Interviewer: An aspartate on one of the target's helices meets both CDR1 and CDR2 of this nanobody. The target is an RNA 2',3'-cyclic phosphodiesterase from Alicyclobacillus.

Target sequence: MTAVARLFIGVELDAAAKETLRRWQDRLRAWGVTARWTRAPLLHMTVLFLGEVPETDVDAVAAASTYMLAEEQAVVLTVDRLGMFWRNRILWAGTPPACAAEFARVHHRLAAGLRADLGLVIDDRPFQAHITLARDLHRPFPTDWLRHPGFPDAGFCMPVNALALFASERPAGQVVHRALVRLPFGRSAGRC

Starting nanobody: QVQLVESGGGSVQPGESLRLSCQASGRRLIPYAMAWYRQAPGKQRELVARIRFVGDTEYGDSAWGRFTISRDNTRNTVYLQMTSLNVEDTAVYYCNGKIRRRIGTGEEDDYWGRGTQVTVSS

This is the structural model for those sequences.
């Protein structure tokens, strides 16, 4: 019997990015938004969800993903807006359309390569670039609050020179996203 | 599909060090595991060290404590740092790479380099 790992490929946010998002969460909370807030260690942007993969195949997924990214241009992550998936009660931080398009291209390259090279079954739902800030959102909120003078920051810009392969685990019932290995792009990102 | 090219072999005196390199190249996949094997004249090929893309290293009995395997995933290169070499380490050292054919099947391909000679003599 082969144990499985629940995997995704994503952007590991640096400390400054996480601090900006924590201030956004604090201000939204102070302004009356009620939700289950994502803890700082869990803040990330998923690029490709892989689902359950046999543990004995994790190395192969990592190696194939590295091959796919070796010819890819690294992306600058810009986060400058708020939004929600109201149907799912998810509050999120988002990217400009041009940034989302860059990550969508990376998403499609990885998905196509992993399907072709390893036979991975990958969900074909459209990619939506977002960083979940909270779940179980009780009520809709004005997403233009980010532009209010009392909002702490306009967002951040972060070069993404590598993705990471994450295992999503639930030790003692609490979710942890463990970065298994760094997946570098072949060419470095430009500056912010 | 994958080509493995060893380098860094040569002649040294007992007690000296060598660093072997093996670069994987080709049009498709990076091996998920790479290893060094060696074969001395008249002996069976034996594992020296193995390294996985994610996970632990493994050492053969003859290498434990003296040799270190490492991997640079950005260059798709594996290294074998050999220290405290002795005459019994004289052998052809081969690079091996394993590529997974398909998730969930256990099927894999092995690729081998041509080898690099290491000679330890007074």
């Amino acid at each position: 019997m082969t144990a499985v790992a629940r995997l995704f490929i994503g952007v590991e946010l640096d400390a400054a990015a996480k601090e900006t998002l924590r201030r956004w969460q604090d201000r939204l909370r102070a302004w009356g938004v009620t939700a289950r807030w994502t803890r700082a260690p869990l803040l990330h942007m998923t690029v490709l969800f892989l689902g359950e993969v046999p543990e004995t195949d994790v190395d192969a997924v990592a190696a194939a993903s590295t091959y796919m990214l070796a010819e890819e241009q690294a992306v600058v992550l810009t986060v400058d807006r708020l939004g929600m998936f109201w149907r799912n009660r998810i509050l999120w931080a988002g990217t400009p359309p041009a940034c989302a398009a860059e990550f969508a291209r990376v998403h499609h390259r990885l998905a196509a390569g992993l399907r072709a090279d390893l036979g991975l079954v990958i969900d074909d739902r459209p990619f939506q670039a977002h960083i979940t800030l909270a779940r179980d959102l009780h009520r809709p909120f004005p997403t233009d609050w980010l532009r209010h003078p009392g909002f702490p920051d306009a967002g951040f810009c972060m070069p993404v020179n590598a993705l990471a392969l994450f295992a999503s685990e639930r030790p003692a019932g609490q979710v942890v996203h463990r970065a298994l290995v760094r997946l570098p792009f072949g060419r470095s990102a430009g500056r912010c | 599909q994958v080509q493995l090219v060893e380098s860094g072999g040569g002649s040294v005196q007992p007690g000296e060090s060598l660093r072997l390199s093996c670069q994987a190249s080709g049009r498709r996949l990076i091996p998920y595991a790479m290893a060094w094997y060696r074969q001395a004249p008249g002996k069976q090929r034996e594992l020296v060290a193995r390294i996985r893309f994610v996970g632990d290293t493994e050492y053969g009995d003859s290498a434990w404590g003296r040799f270190t395997i490492s991997r640079d995933n950005t260059r798709n290169t594996v290294y074998l740092q050999m220290t405290s070499l002795n005459v019994e380490d004289t052998a052809v050292y081969y690079c091996n790479g394993k590529i997974r054919r398909r998730i969930g099947t256990g099927e894999e391909d092995d690729y081998w380099g041509r080898g690099t000679q290491v000679t330890v003599s007074s």

What surrounds that aspartate?

Designer: It is Asp59, numbering each chain sequentially. The target's Asp57 and Asp117 add negative charge, while Ala63, Tyr67 and Leu118 offer nonpolar surface. All structures and effects on binding here are computed predictions, not measurements.

Interviewer: In CDR1, Leu29 rests against the target's Ala64 and Asp117. Is the L29K design going to bind worse?

Designer: No, it is predicted to bind better and becomes the baseline. Lysine only grazes the target's Tyr67 and Asp117, and the binder's Val54 leaves the target's Val181. A positive charge may suit the acidic neighbour, though no salt bridge appears in this design.

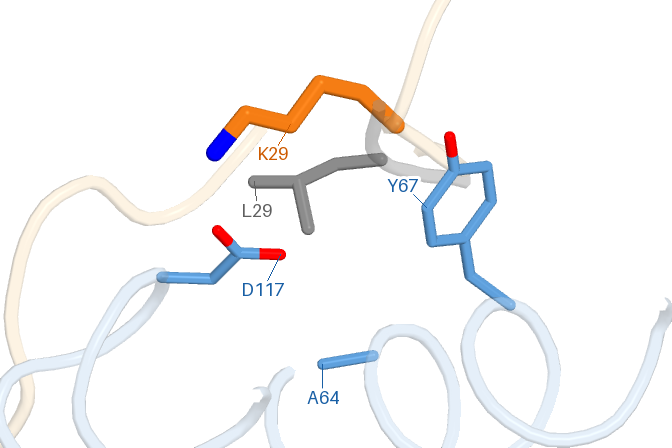
L29K with the target's Ala64, Tyr67 and Asp117; the old side chain is gray, the new one orange and the target's residues blue. Only one of the repeated predictions is pictured each time, with dashes for its possible hydrogen bonds; only those that persist from model to model count as bonds in the text.

Interviewer: In CDR3, Gly104's backbone hydrogen-bonds to the target's Asp57. Does G104P bind more tightly or more loosely than the baseline?

Designer: More loosely, by prediction. Proline trades that bond for contact with the target's Gly119, and the binder's Arg100 loses its bond to the target's Thr56. The rigid ring may distort the loop.

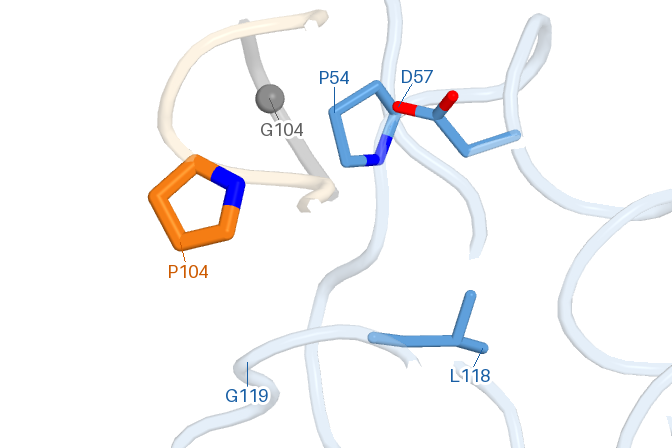
G104P with the target's Asp57 and Gly119.

Interviewer: CDR1's Tyr32 lies against the target's Asp59 and Ala60. Tell me plainly whether Y32Q helps or harms.

Designer: It harms predicted binding. Glutamine keeps both contacts. Elsewhere, the binder's Phe53 and Val54 reach the target's Val181, while Val54 leaves the target's Leu180 and Arg100 leaves its Leu118. These shifts offer no clear cause.

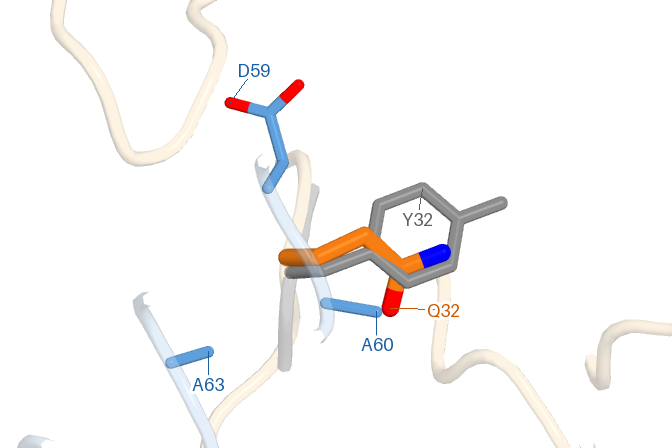
Y32Q with the target's Asp59, Ala60 and Ala63.

Interviewer: CDR3's Arg102 only brushes the target's Leu118 and Gly119. Might R102P be expected to bind more poorly?

Designer: Yes, far poorer binding is expected. Proline brushes the same residues and Asp117, so contacts explain little. It probably restricts the backbone beside the binder's well-packed Ile103.

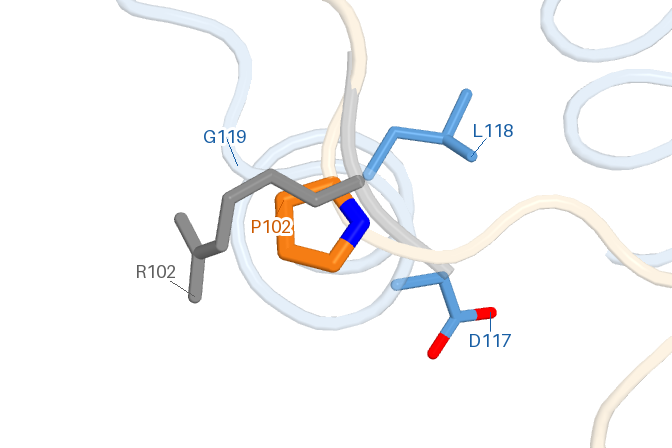
R102P with the target's Asp117, Leu118 and Gly119.

Interviewer: CDR2's Phe53 covers the target's Asp59, Ala62, Ala63 and Thr66. Ile103 nestles among the target's Pro54, Asp57, Leu118 and Leu120. Do F53K and I103L together cost us anything?

Designer: Yes, a great deal of predicted binding. The complex is too uncertain to read new contacts. A charge on a largely nonpolar patch could be responsible, as could leucine's different branching.

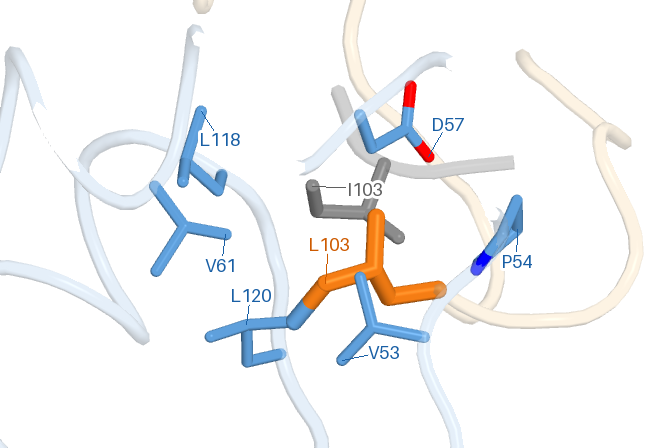
I103L, one of the paired edits, with the target's Pro54, Asp57, Leu118 and Leu120.

Interviewer: CDR1's Pro31 skims the target's Ala63, and CDR3's Arg101 skims its Asp117 and Leu118. Is P31I with R101K going to bind worse?

Designer: Yes, far worse in the prediction. Isoleucine still skims Ala63, and lysine only Asp117. The binder's Ile30 shifts from the target's Thr66 to Ala64, and Val54 from the target's Leu180 to Val181. Losing proline might loosen CDR1, but neither edit is isolated.

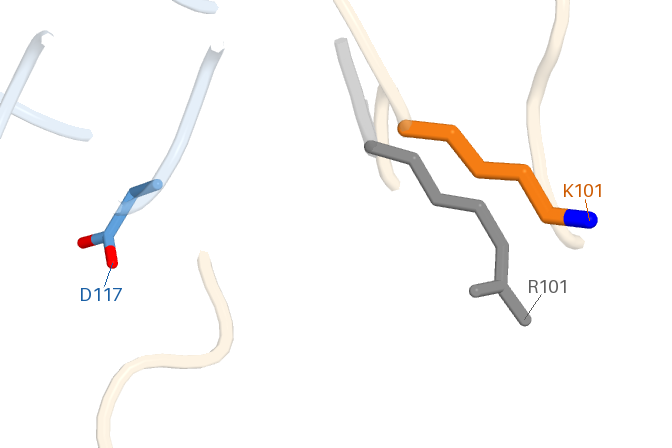
R101K, one of the paired edits, with the target's Asp117.

Interviewer: CDR2's Arg52 forms a salt bridge with the target's Asp59, which Tyr32 also touches. Is Y32S with R52K tighter or looser?

Designer: Neither; it is modelled to bind about as well, so the baseline stays. Serine retains contact with the target's Asp59 and Ala60, and lysine touches Asp59 without the bridge. In this pairing, both ring and bridge seem dispensable.

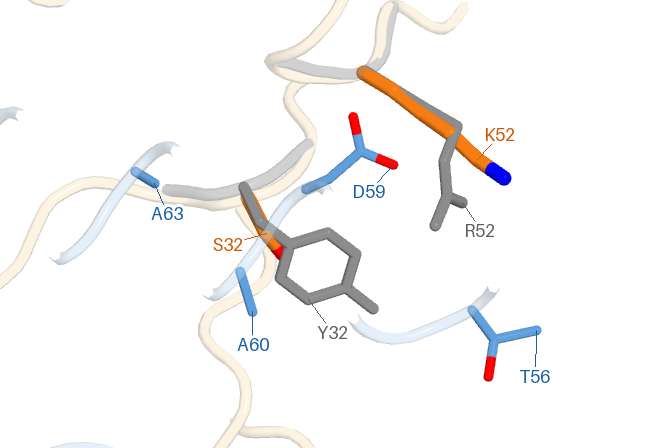
Y32S and R52K with the target's Thr56, Asp59, Ala60 and Ala63.

Interviewer: In the baseline, CDR1's Arg28 bonds through its backbone to the target's Tyr67. Does R28T help or harm?

Designer: Neither, really, as predicted, and it isn't kept here. Threonine only grazes Tyr67, suggesting that the bond contributes little.

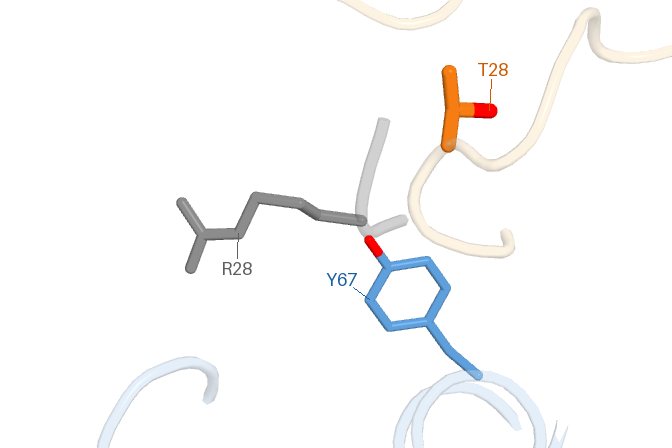
R28T with the target's Tyr67, the old binder laid onto the new pose.

Interviewer: Besides its packing, Ile103 makes a backbone-to-backbone hydrogen bond with the target's Leu118. Might I103V bind more poorly?

Designer: No, binding should be similar, by prediction, and isoleucine stays. Valine loses the target's Pro54 but keeps Asp57, Leu118, Leu120 and the bond. A shorter side chain with the same branching apparently suffices.

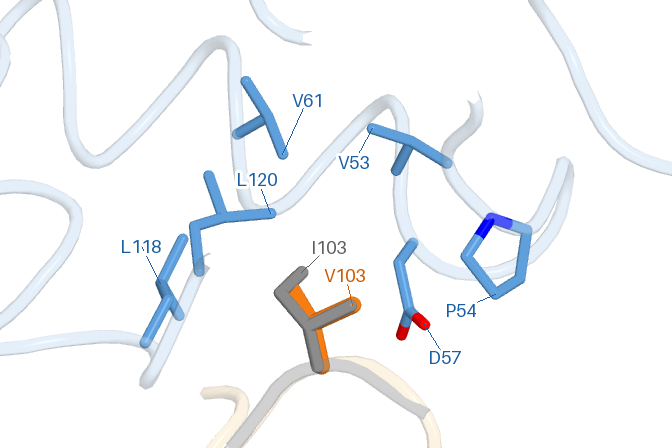
I103V with the target's Pro54, Asp57, Leu118 and Leu120.

Interviewer: CDR2's Val54 touches the target's Asp59 and Leu180, with a backbone bond to Asp59. Does V54L cost anything?

Designer: No, it gains predicted binding and joins L29K in the baseline. Leucine retains both interactions with Asp59 and exchanges Leu180 for the target's Ala62 and Val181. Its extra reach probably fills the space between helix and strand better.

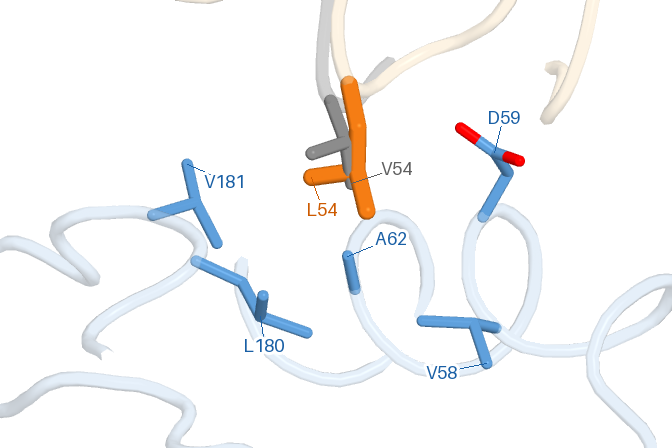
V54L with the target's Asp59, Ala62, Leu180 and Val181.

Interviewer: Arg52 now hydrogen-bonds to the target's Thr56 backbone as well as pairing with Asp59. Is R52L going to bind worse?

Designer: No, about equally in the model, and arginine stays. Leucine gives up both polar interactions but still lies against Asp59. Packing there may be enough without the charge.

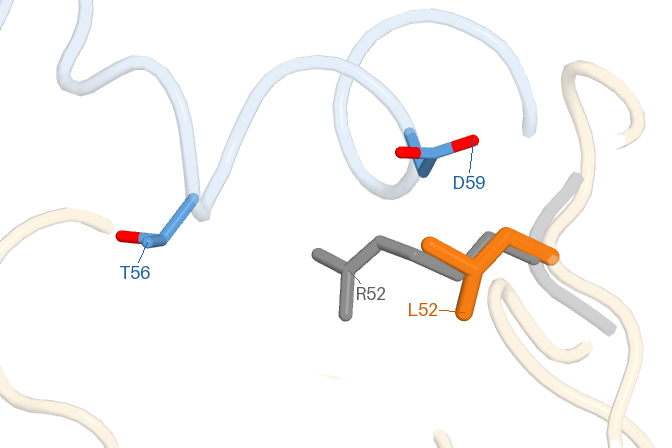
R52L with the target's Thr56 and Asp59.

Interviewer: Arg28 has its backbone bond to the target's Tyr67, while CDR3's Arg100 pairs with the target's Asp57 and touches Ala60 and Leu118. Is R28T with R100K tighter or looser?

Designer: Tighter than the baseline, by prediction, so both carry forward. Threonine grazes Tyr67, and lysine preserves Arg100's contacts. The binder's Lys29 now lies against Tyr67 and forms a salt bridge with the target's Asp117, which may explain the gain. R28T alone was neutral on an earlier baseline, but R100K never appears alone, so the pair shares the credit.

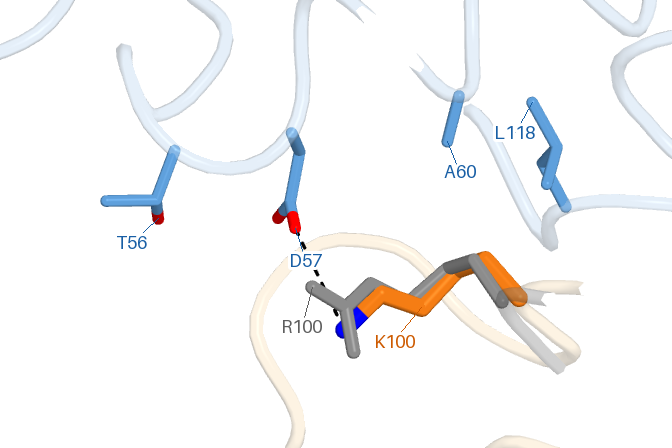
R100K, one of the paired edits, with the target's Thr56, Asp57, Ala60 and Leu118.

Interviewer: Ile103 still sits among the target's Pro54, Asp57, Leu118 and Leu120. Tell me plainly what I103F does.

Designer: It greatly harms predicted binding. Phenylalanine exchanges Pro54 for the target's Val53 and keeps the rest, including the backbone bond. Since valine is tolerated, the ring is probably too bulky for this hollow.

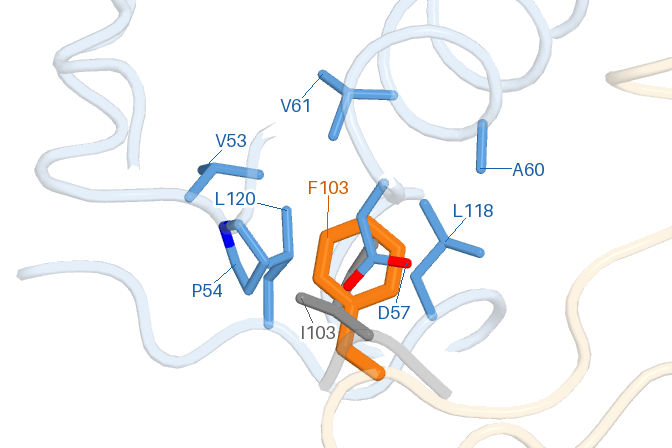
I103F with the target's Val53, Pro54, Asp57, Leu118 and Leu120.

Interviewer: Arg102 remains in light contact with the target's Leu118 and Gly119. Might R102T bind more poorly?

Designer: No, similar binding is expected, and the baseline stands. Threonine just brushes Leu118. That suggests proline's problem here was its backbone constraint rather than the missing charge.

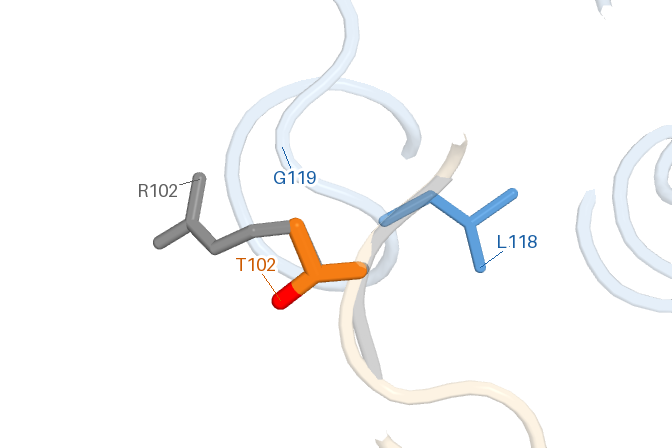
R102T with the target's Leu118 and Gly119.

Interviewer: Thr28 grazes the target's Tyr67, and Arg52 bonds to its Thr56 and Asp59. Does T28N with R52I cost anything?

Designer: Yes, much predicted binding is lost. Asparagine makes a backbone bond to Tyr67, isoleucine merely touches Asp59, and the binder's Lys29 adds packing against the target's Asp117. Leucine tolerated losing the same bonds at 52, so isoleucine's branching near the backbone may fit badly, though asparagine could be responsible too.

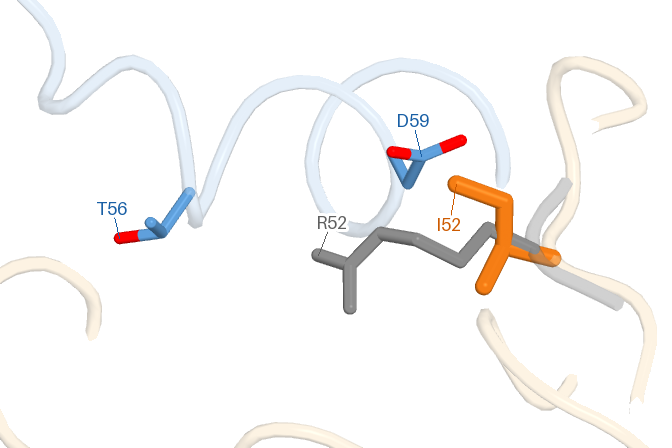
R52I, one of the paired edits, with the target's Thr56 and Asp59.

Interviewer: Gly104 still has its backbone bond to the target's Asp57. Is G104S going to bind worse?

Designer: No, about equally, as modelled, and glycine stays. Serine makes no lasting contact. The binder's Lys29 packs against the target's Asp117, while the binder's Arg27 loses a salt bridge to the target's Glu71. Glycine's bond seems dispensable, which again points to proline's rigidity as the earlier problem.

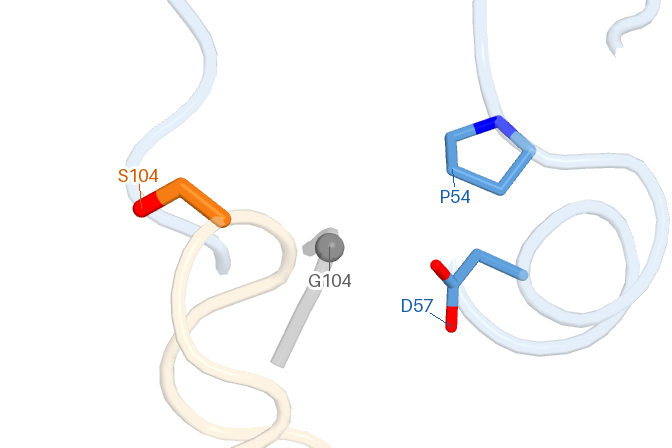
G104S with the target's Pro54 and Asp57.

Interviewer: Phe53 spans the target's Asp59, Ala62, Ala63 and Thr66, and Arg101 skims the target's Asp117, Leu118 and Gly119. Is F53L with R101S tighter or looser?

Designer: Looser, in the prediction. Leucine keeps a backbone bond to Asp59 but packs against only the alanines. Serine skims Asp117 and Leu118, and the binder's Leu54 picks up the target's Leu180. Reduced coverage of the helix is a plausible cause, but the edits aren't separated.

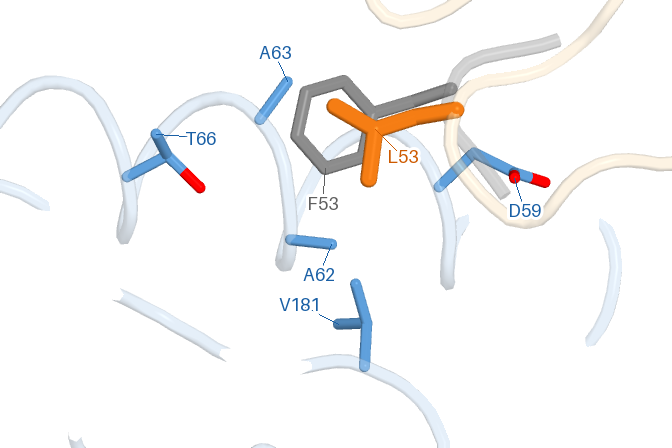
F53L, one of the paired edits, with the target's Asp59, Ala62, Ala63 and Thr66.

Interviewer: Which design is best overall?

Designer: The one carrying R28T, L29K, V54L and R100K. It has a confidently modelled interface and is predicted to bind far better than the start.

Final nanobody: QVQLVESGGGSVQPGESLRLSCQASGRTKIPYAMAWYRQAPGKQRELVARIRFLGDTEYGDSAWGRFTISRDNTRNTVYLQMTSLNVEDTAVYYCNGKIKRRIGTGEEDDYWGRGTQVTVSS

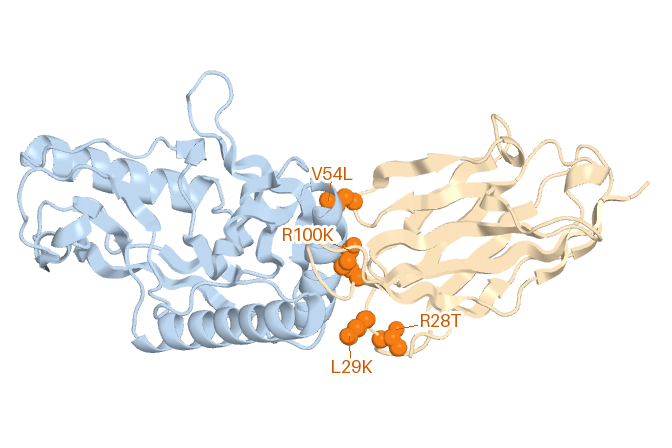
The final complex, with the target pale blue, the binder pale orange and side chains that differ from the start as orange spheres.

Interviewer: What does this target want from a binder?

Designer: The predictions favor nonpolar packing along the helix, flanked by positive charges. The binder's Ile30 covers the target's Ala63, Thr66 and Tyr67. Phe53 and Leu54 pack beside it and bond through their backbones to the target's Asp59, with leucine preferred over valine at 54. Lys29 and Lys100, in a design with Thr28, pair with the target's Asp117 and Asp57. Binder position 103 suits isoleucine or valine, tucked against the target's Leu118 and Leu120.

The charges at binder positions 28, 52 and 102 look optional. The predictions disfavor proline at 102 or 104, phenylalanine at 103 and glutamine at 32. They also urge caution over replacing Phe53, Pro31 or Arg101, or introducing Asn28, Ile52 or Leu103, although those losses all come from paired edits.